# Tuning a nanobody against a helix-turn-helix protein

The target is a helix-turn-helix protein from Bacillaceae, possibly one domain of a longer chain.

Target sequence: MKDVNVILINLDFLKAYLKDKDISQSQFADKVGVTQTTVNRIMNGKRNPGGKFIAGVLRSFNDLSFDEVFYYDKALSTE

The starting binder is a nanobody (VHH): QVQLVESGGGLVQPGRSLRLSCAASGYTISNYNLAWYRQAPGKQRELVASISVRGTQLYADSVKGRFTISRDNGKNTVYLQMNSLKPEDTAVYYCNVQVSDYWGQGTQVTVSS

Predicted structure:
Amino acid sequence: MKDVNVILINLDFLKAYLKDKDISQSQFADKVGVTQTTVNRIMNGKRNPGGKFIAGVLRSFNDLSFDEVFYYDKALSTE
Amino acid sequence: QVQLVESGGGLVQPGRSLRLSCAASGYTISNYNLAWYRQAPGKQRELVASISVRGTQLYADSVKGRFTISRDNGKNTVYLQMNSLKPEDTAVYYCNVQVSDYWGQGTQVTVSS
């Protein structure tokens, strides 16, 4: 039996972070290197983050770590 | 089983302070972002403050500069220091491990002259 790794976004944290830094979704998309449509879908829970999004966030925001913004699906990682 | 128990609420006059505590059991909080939410009667639950696994603190605009979130991983507890309380801060306050479905009963904070 093999677990499937699914990476999800802590949306409450990310939204609060962007609001704290006064960064719009358009500005966020530009910094991360994805489309504004992709950001909108991710922020509304309609799309999971891909490798480009994850790498873009961590590269563009040196004050953020993976564990703050992302997490593994707990239903697939039974404690 | 996972439990979150909020305490420290009460009735206070405007301008006064309260300190809320949230004790966690059934798991260790050190690997998780923690948050305080609040819900006033007839309103949607809103994020008040969060503290990340690395200690990054984020606040709603309405409480920034007045509230301070902190964590003590050794006591498995998260805190909310609430200074300069206003009537608008009246609500039930909940702590939460972000991205979890666990919610306790909360602790009532009432700010009234």
């Amino acid at each position: 039996m093999k677990d499937v790794n699914v990476i999800l976004i802590n949306l409450d944290f990310l939204k609060a972070y962007l609001k704290d830094k006064d960064i719009s979704q358009s500005q966020f998309a530009d910094k991360v290197g994805v489309t504004q449509t992709t950001v909108n879908r991710i922020m509304n829970g309609k799309r999971n983050p891909g490798g480009k999004f994850i790498a873009g966030v961590l590269r563009s925001f040196n004050d953020l770590s993976f564990d703050e913004v992302f997490y593994y699906d707990k239903a697939l990682s039974t404690e | 089983q996972v439990q979150l128990v909020e305490s420290g609420g009460g009735l206070v006059q405007p301008g006064r302070s309260l300190r809320l505590s949230c004790a966690a059991s059934g798991y260790t909080i050190s690997n998780y972002n923690l948050a305080w939410y609040r819900q006033a009667p007839g309103k949607q639950r809103e994020l008040v403050a969060s503290i990340s696994v690395r200690g990054t603190q984020l606040y709603a605009d309405s409480v920034k500069g007045r509230f301070t979130i902190s964590r003590d991983n050794g006591k498995n507890t998260v805190y909310l220091q609430m200074n300069s309380l206003k009537p608008e801060d009246t609500a039930v306050y909940y702590c939460n491990v972000q991205v979890s479905d666990y919610w306790g009963q909360g602790t009532q904070v009432t700010v009234s002259s």

Numbering is sequential along each chain. The target's site includes a helical face (D12, F13, A16, Y17, D20), an acidic helical pair (D67, E68), loop residue N10 and strand residue Y71. Every structure and binding outcome here is computed, and none is measured.

Each variant makes one change to the running best, which is initially the starting binder.

## Polar contacts from CDR1 and CDR3

Problem: Is predicted binding increased, decreased or unchanged by N33L in CDR1?

Solution: Decreased. The binder's N33 hydrogen-bonds to the backbone of target E68, whereas the variant has no reliable placement. Leucine cannot make that bond, which probably matters.

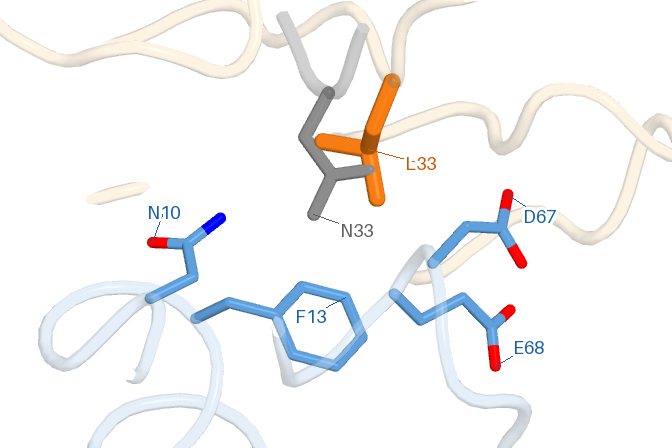
N33L near target N10, F13, D67 and E68, with the old side chain gray, the new one orange and target residues blue. The close-ups each come from a single predicted structure, whose polar contacts are dashed; some don't hold up in repeat predictions, and the text doesn't count them.

Problem: Does Q98Y in CDR3 leave predicted binding better or worse than the running best?

Solution: Worse. The binder's Q98 lies against target N10 and hydrogen-bonds to it. With tyrosine, the binding mode becomes uncertain. A rigid ring may be unable to reproduce the amide's fit.

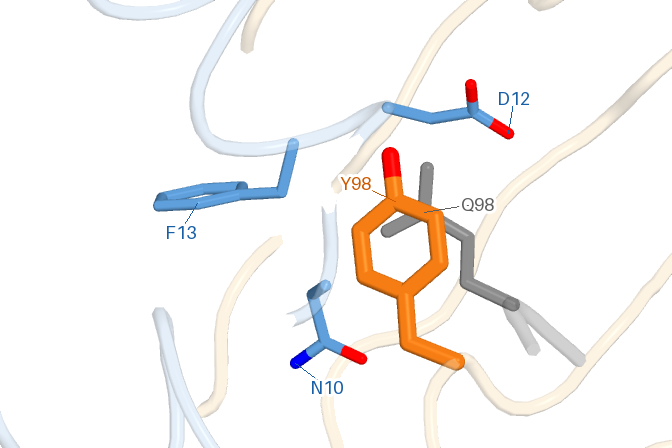
Q98Y near target N10, D12 and F13.

## CDR2 around E68

Problem: How does V53I alter predicted binding?

Solution: It leaves binding about as is. The binder's V53 rests against target D67, while isoleucine only grazes E68. The extra carbon brings no evident benefit, so valine stays.

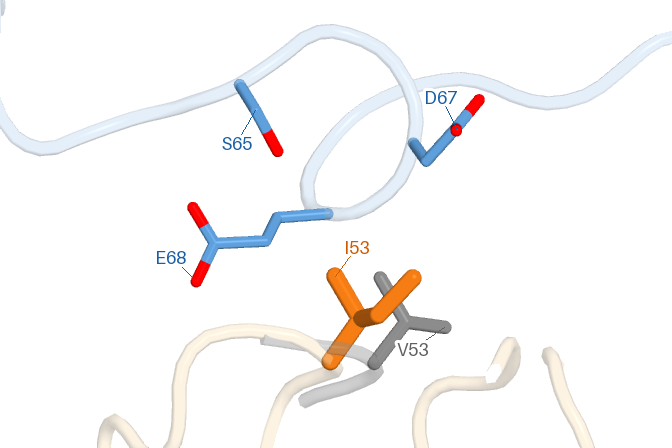
V53I near target S65, D67 and E68.

Problem: Does S52H increase or decrease computed binding, or leave it unchanged?

Solution: It decreases it. The binder's S52 sits against target E68 and hydrogen-bonds to it, as suits a small hydroxyl beside a carboxylate. The histidine variant cannot be placed with confidence, perhaps because the ring needs too much room.

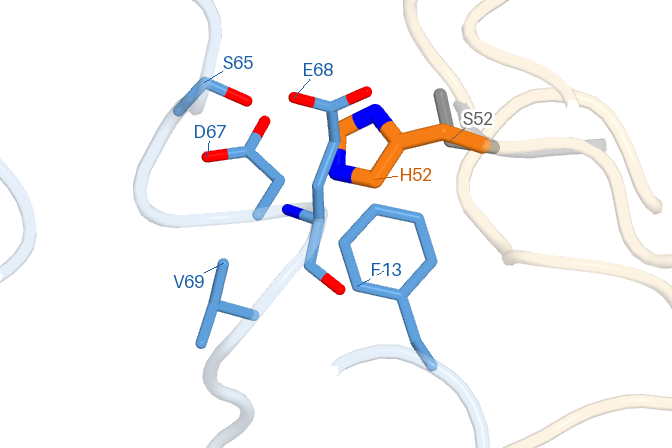
S52H laid onto the earlier design's pose, near target F13, S65, D67, E68 and V69.

Problem: Is the binder expected to do better or worse with T56I?

Solution: Better, and this variant becomes the running best. The binder's T56 hydrogen-bonds to target E68, whereas isoleucine lightly brushes F13, D63, L64 and E68. Elsewhere in the binder, S52 gains contact with F13, and R54 gains a backbone hydrogen bond to E68. Better seating of the loop seems to outweigh the lost bond.

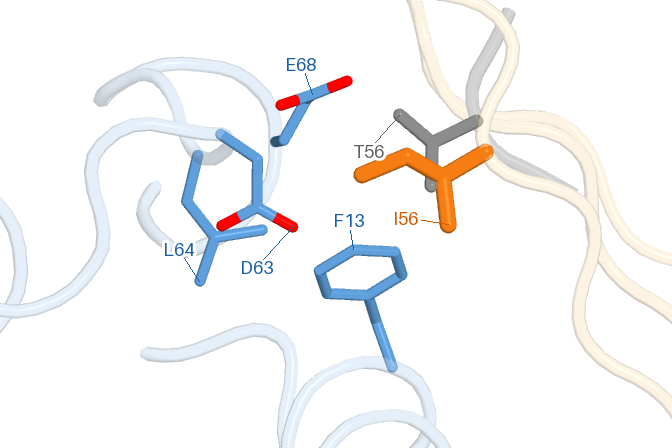
T56I near target F13, D63, L64 and E68.

Problem: What does S52N do to modelled binding?

Solution: It erodes binding sharply. The binder's S52 now touches target F13 as well as bonding to E68, and asparagine leaves no dependable model of the complex. Its amide can donate hydrogen bonds, so size or geometry is the likelier obstacle.

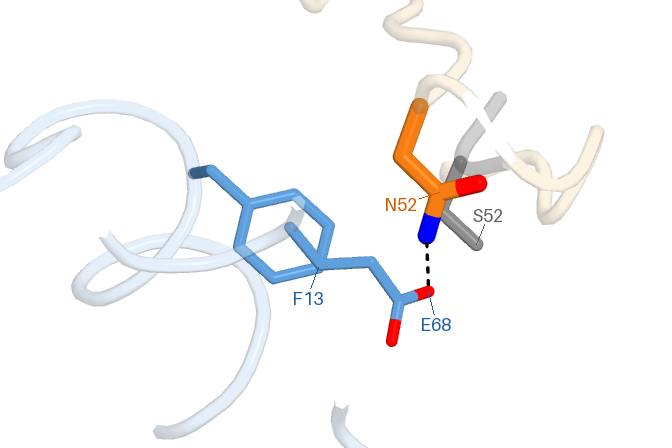
S52N near target F13 and E68.

Problem: With S52D, is predicted binding increased, decreased or unchanged?

Solution: Greatly decreased. Serine's fit against target F13 and E68 gives way to an unsettled complex. Like histidine and asparagine, aspartate is larger than serine, and its negative charge may also repel E68.

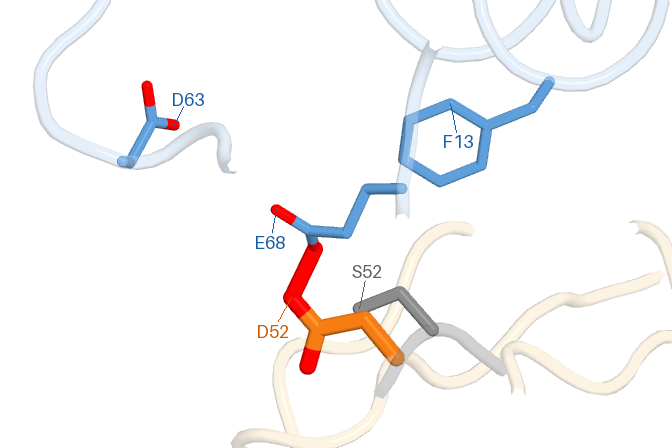
S52D near target F13, D63 and E68.

Problem: Does I56F make computed binding better or worse?

Solution: Far worse. The binder's I56 only skims target F13, D63, L64 and E68, and with phenylalanine no convincing arrangement emerges. Light contact need not mean spare room: this spot appears to suit a branched aliphatic group but not a broad ring.

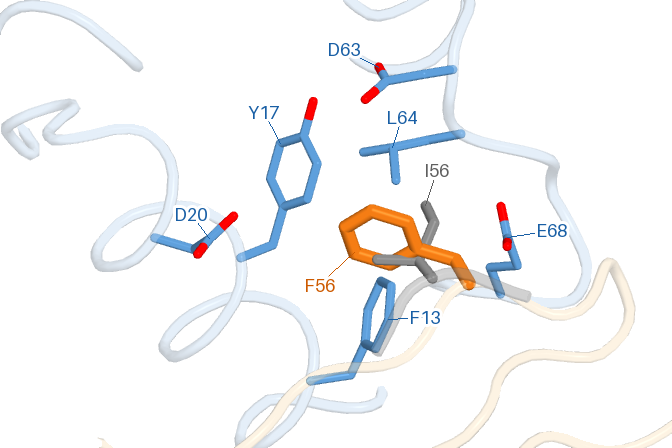
I56F near target F13, Y17, D20, D63, L64 and E68.

## Packing at Y71 and the helical face

Problem: How does V99M in CDR3 affect predicted binding?

Solution: It erodes binding. The binder's V99 nestles against target N10 and Y71, and methionine keeps the same partners, so the contacts do not explain the decline. A long, flexible chain may fit less snugly than compact valine.

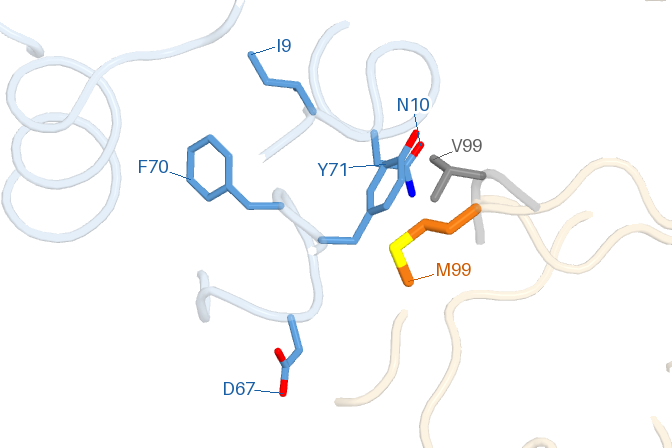
V99M near target I9, N10, D67, F70 and Y71.

Problem: Does modelled binding increase, decrease or stay unchanged with L58Y in CDR2?

Solution: It decreases greatly. The binder's L58 covers target F13, A16, Y17 and D20, a largely nonpolar patch well suited to leucine. The tyrosine variant has no clear docking position, suggesting that its ring is too bulky.

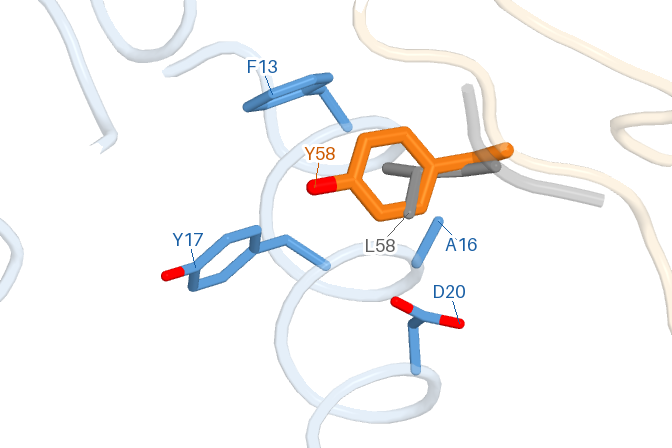
L58Y near target F13, A16, Y17 and D20.

Problem: Is predicted binding better or worse after V99Y?

Solution: Far worse. Valine's contacts with target N10 and Y71 give way to an uncertain placement. Tyrosine might in principle stack with Y71, but there seems to be too little space.

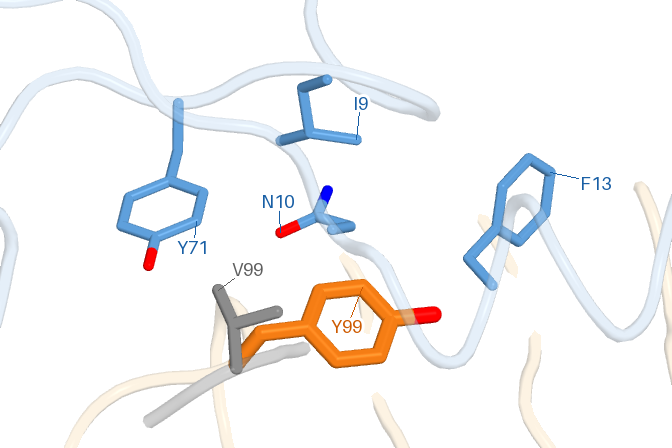
V99Y near target I9, N10, F13 and Y71.

Problem: What effect is V99L expected to have on binding?

Solution: It erodes binding. Where valine sits against target N10 and Y71, leucine yields no trustworthy fit. Methionine, tyrosine and leucine all reach farther than valine and lack its branch next to the backbone, so shape probably matters more than hydrophobicity alone.

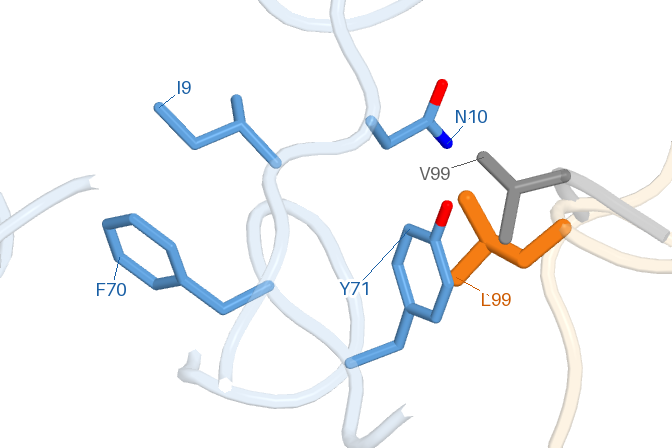
V99L near target I9, N10, F70 and Y71.

## The surface spanning E68 and F13

Problem: On the running best, which carries T56I, is predicted binding increased, decreased or unchanged by V53I?

Solution: Increased, and the change is kept. Here the binder's V53 contacts target E68, whereas isoleucine lies against both D67 and E68 and adds a backbone hydrogen bond to E68. The same change was neutral before T56I, which may position the loop so that the longer side chain becomes useful.

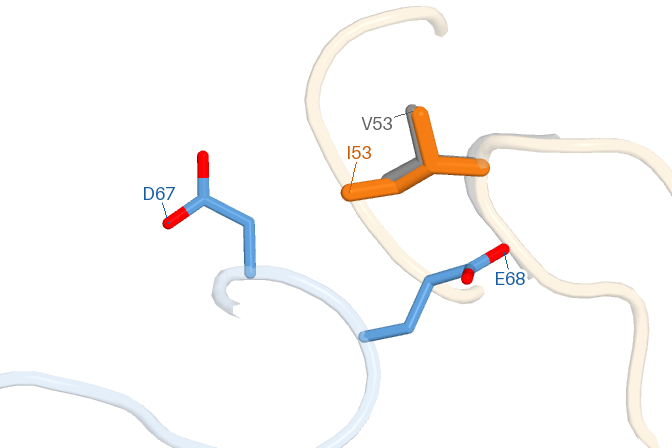
V53I near target D67 and E68.

Problem: Does N33Y leave modelled binding better or worse than the running best?

Solution: Far worse. The binder's N33 touches target E68 and bonds to its backbone, while tyrosine lies against N10 and F13 instead. Binder Y37 and R54 gain contact with target D12 and S65, respectively, but S52 leaves F13, and I53 loses its packing and backbone bond with E68. As with leucine, the amide is gone, and the ring apparently displaces CDR2 too.

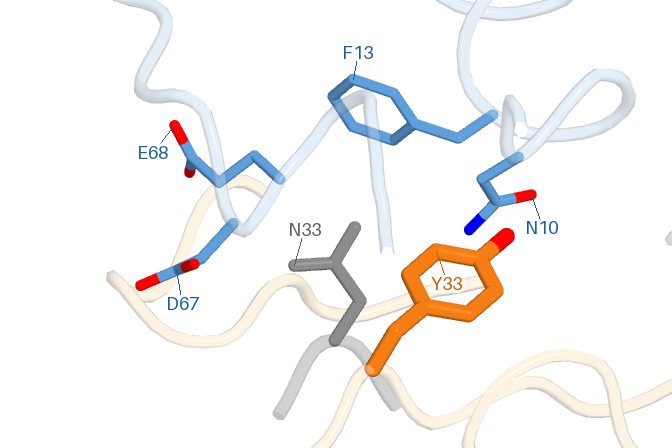
N33Y near target N10, F13, D67 and E68.

Problem: How does L58T change computed binding?

Solution: It erodes binding. Leucine spans target F13, A16, Y17 and D20, but threonine reaches only A16. The binder's I56 gains firmer contact with F13, apparently without making up the loss. Taken with L58Y, this suggests that the patch needs a medium-sized hydrophobic side chain.

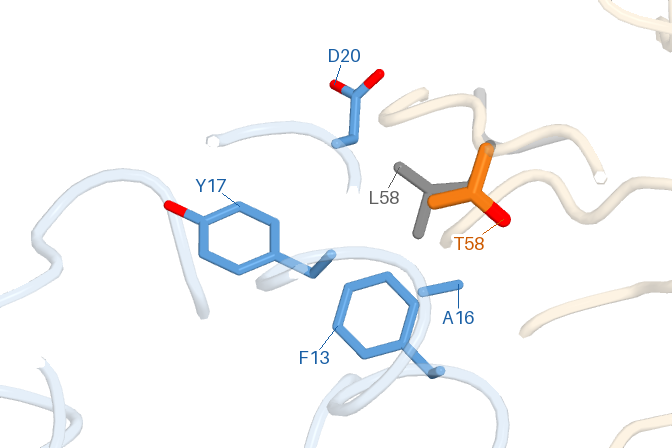
L58T near target F13, A16, Y17 and D20.

## Along CDR1 and CDR3

Problem: Is predicted binding increased, decreased or unchanged by N31G in CDR1?

Solution: Essentially unchanged. Neither asparagine nor glycine makes lasting contact with the target, so the side chain probably contributes little. The running best keeps N31.

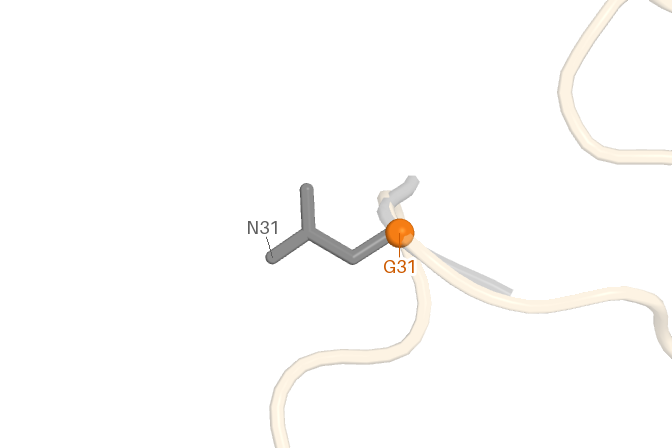
N31G, with no target residue close enough to be drawn.

Problem: Is the binder predicted to fare better or worse with Q98N?

Solution: Worse. Both amides touch target N10 and hydrogen-bond to it, so the contacts alone do not account for the difference. Glutamine may offer a reach and flexibility that neither shorter asparagine nor rigid tyrosine can match.

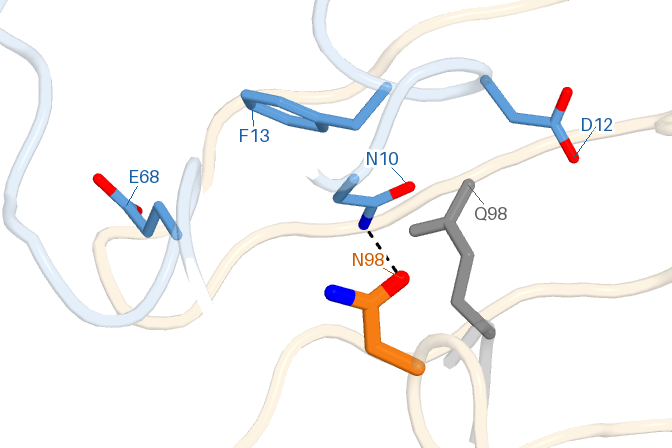
Q98N near target N10, D12, F13 and E68.

Problem: What does S100T in CDR3 do to expected binding?

Solution: It boosts binding and is carried forward. Neither serine nor threonine touches the target consistently, leaving the gain unexplained by contacts. Threonine's branching might steady the loop that carries the binder's Q98 and V99.

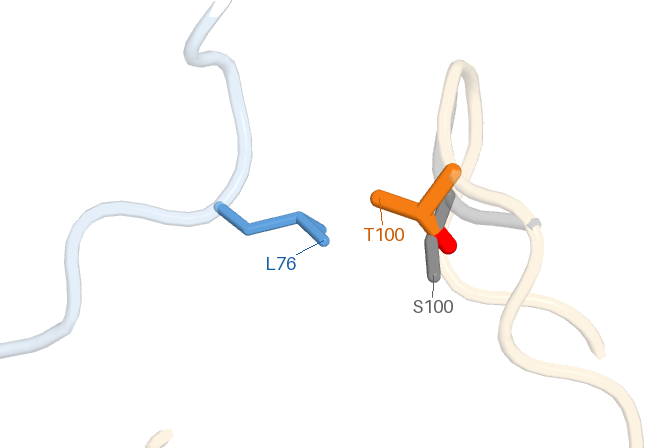
S100T near target L76.

Problem: Does Y32K in CDR1 increase or decrease predicted binding, or leave it unchanged?

Solution: It increases it, and the change is kept. Neither residue holds a persistent contact with the target, so the cause is unclear. A positive charge could complement the acidic site from a distance, or removing the ring could help CDR1 settle.

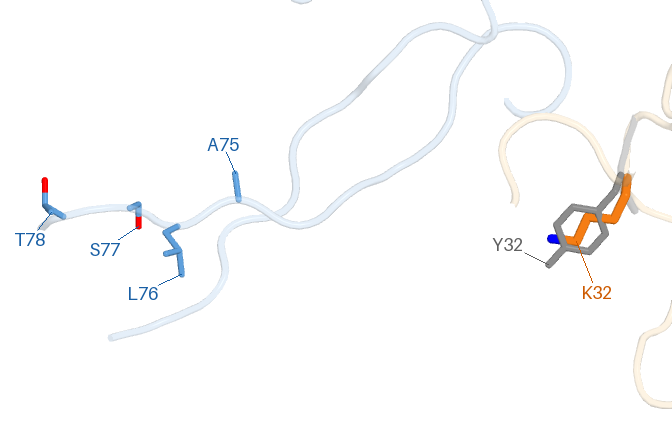
Y32K near target A75, L76, S77 and T78.

## The whole interface

The best design overall combines Y32K, V53I, T56I and S100T. Its predicted binding is far better than the starting binder's, although the modelled interface is only moderately certain.

Final sequence: QVQLVESGGGLVQPGRSLRLSCAASGYTISNKNLAWYRQAPGKQRELVASISIRGIQLYADSVKGRFTISRDNGKNTVYLQMNSLKPEDTAVYYCNVQVTDYWGQGTQVTVSS

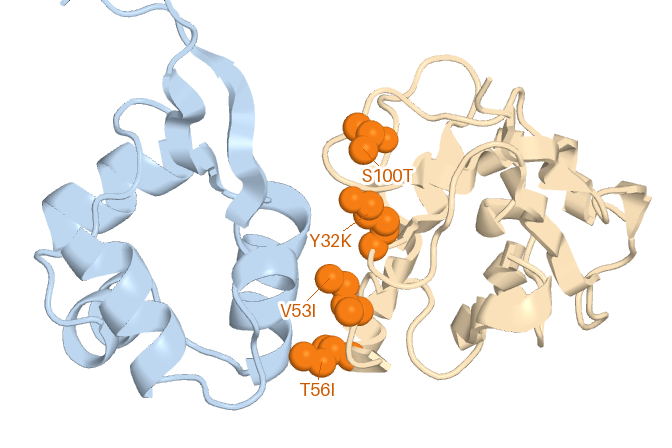
The final complex, with the target pale blue, the binder pale orange and side chains that differ from the start as orange spheres.

The predictions favor a close fit around target E68. The binder's N33 bonds to its backbone, small S52 supplies a hydroxyl, and I53 and R54 add backbone hydrogen bonds. Isoleucine is favored at binder position 56 and, with that in place, at 53.

On the helical face, target F13, A16, Y17 and D20 suit leucine at binder position 58. Target N10 suits glutamine at 98, and N10 and Y71 together suit compact valine at 99. In the framework, binder Y37 hydrogen-bonds to target D12 and binder D61 forms a salt bridge with target K19, though no variant tests either. K32 and T100 are favored without steady contacts.

The predictions argue against aromatic rings at binder positions 33, 52, 56, 58, 98 and 99. They also disfavor losing the amide at 33, enlarging 52 or 99, and shortening 58 or 98.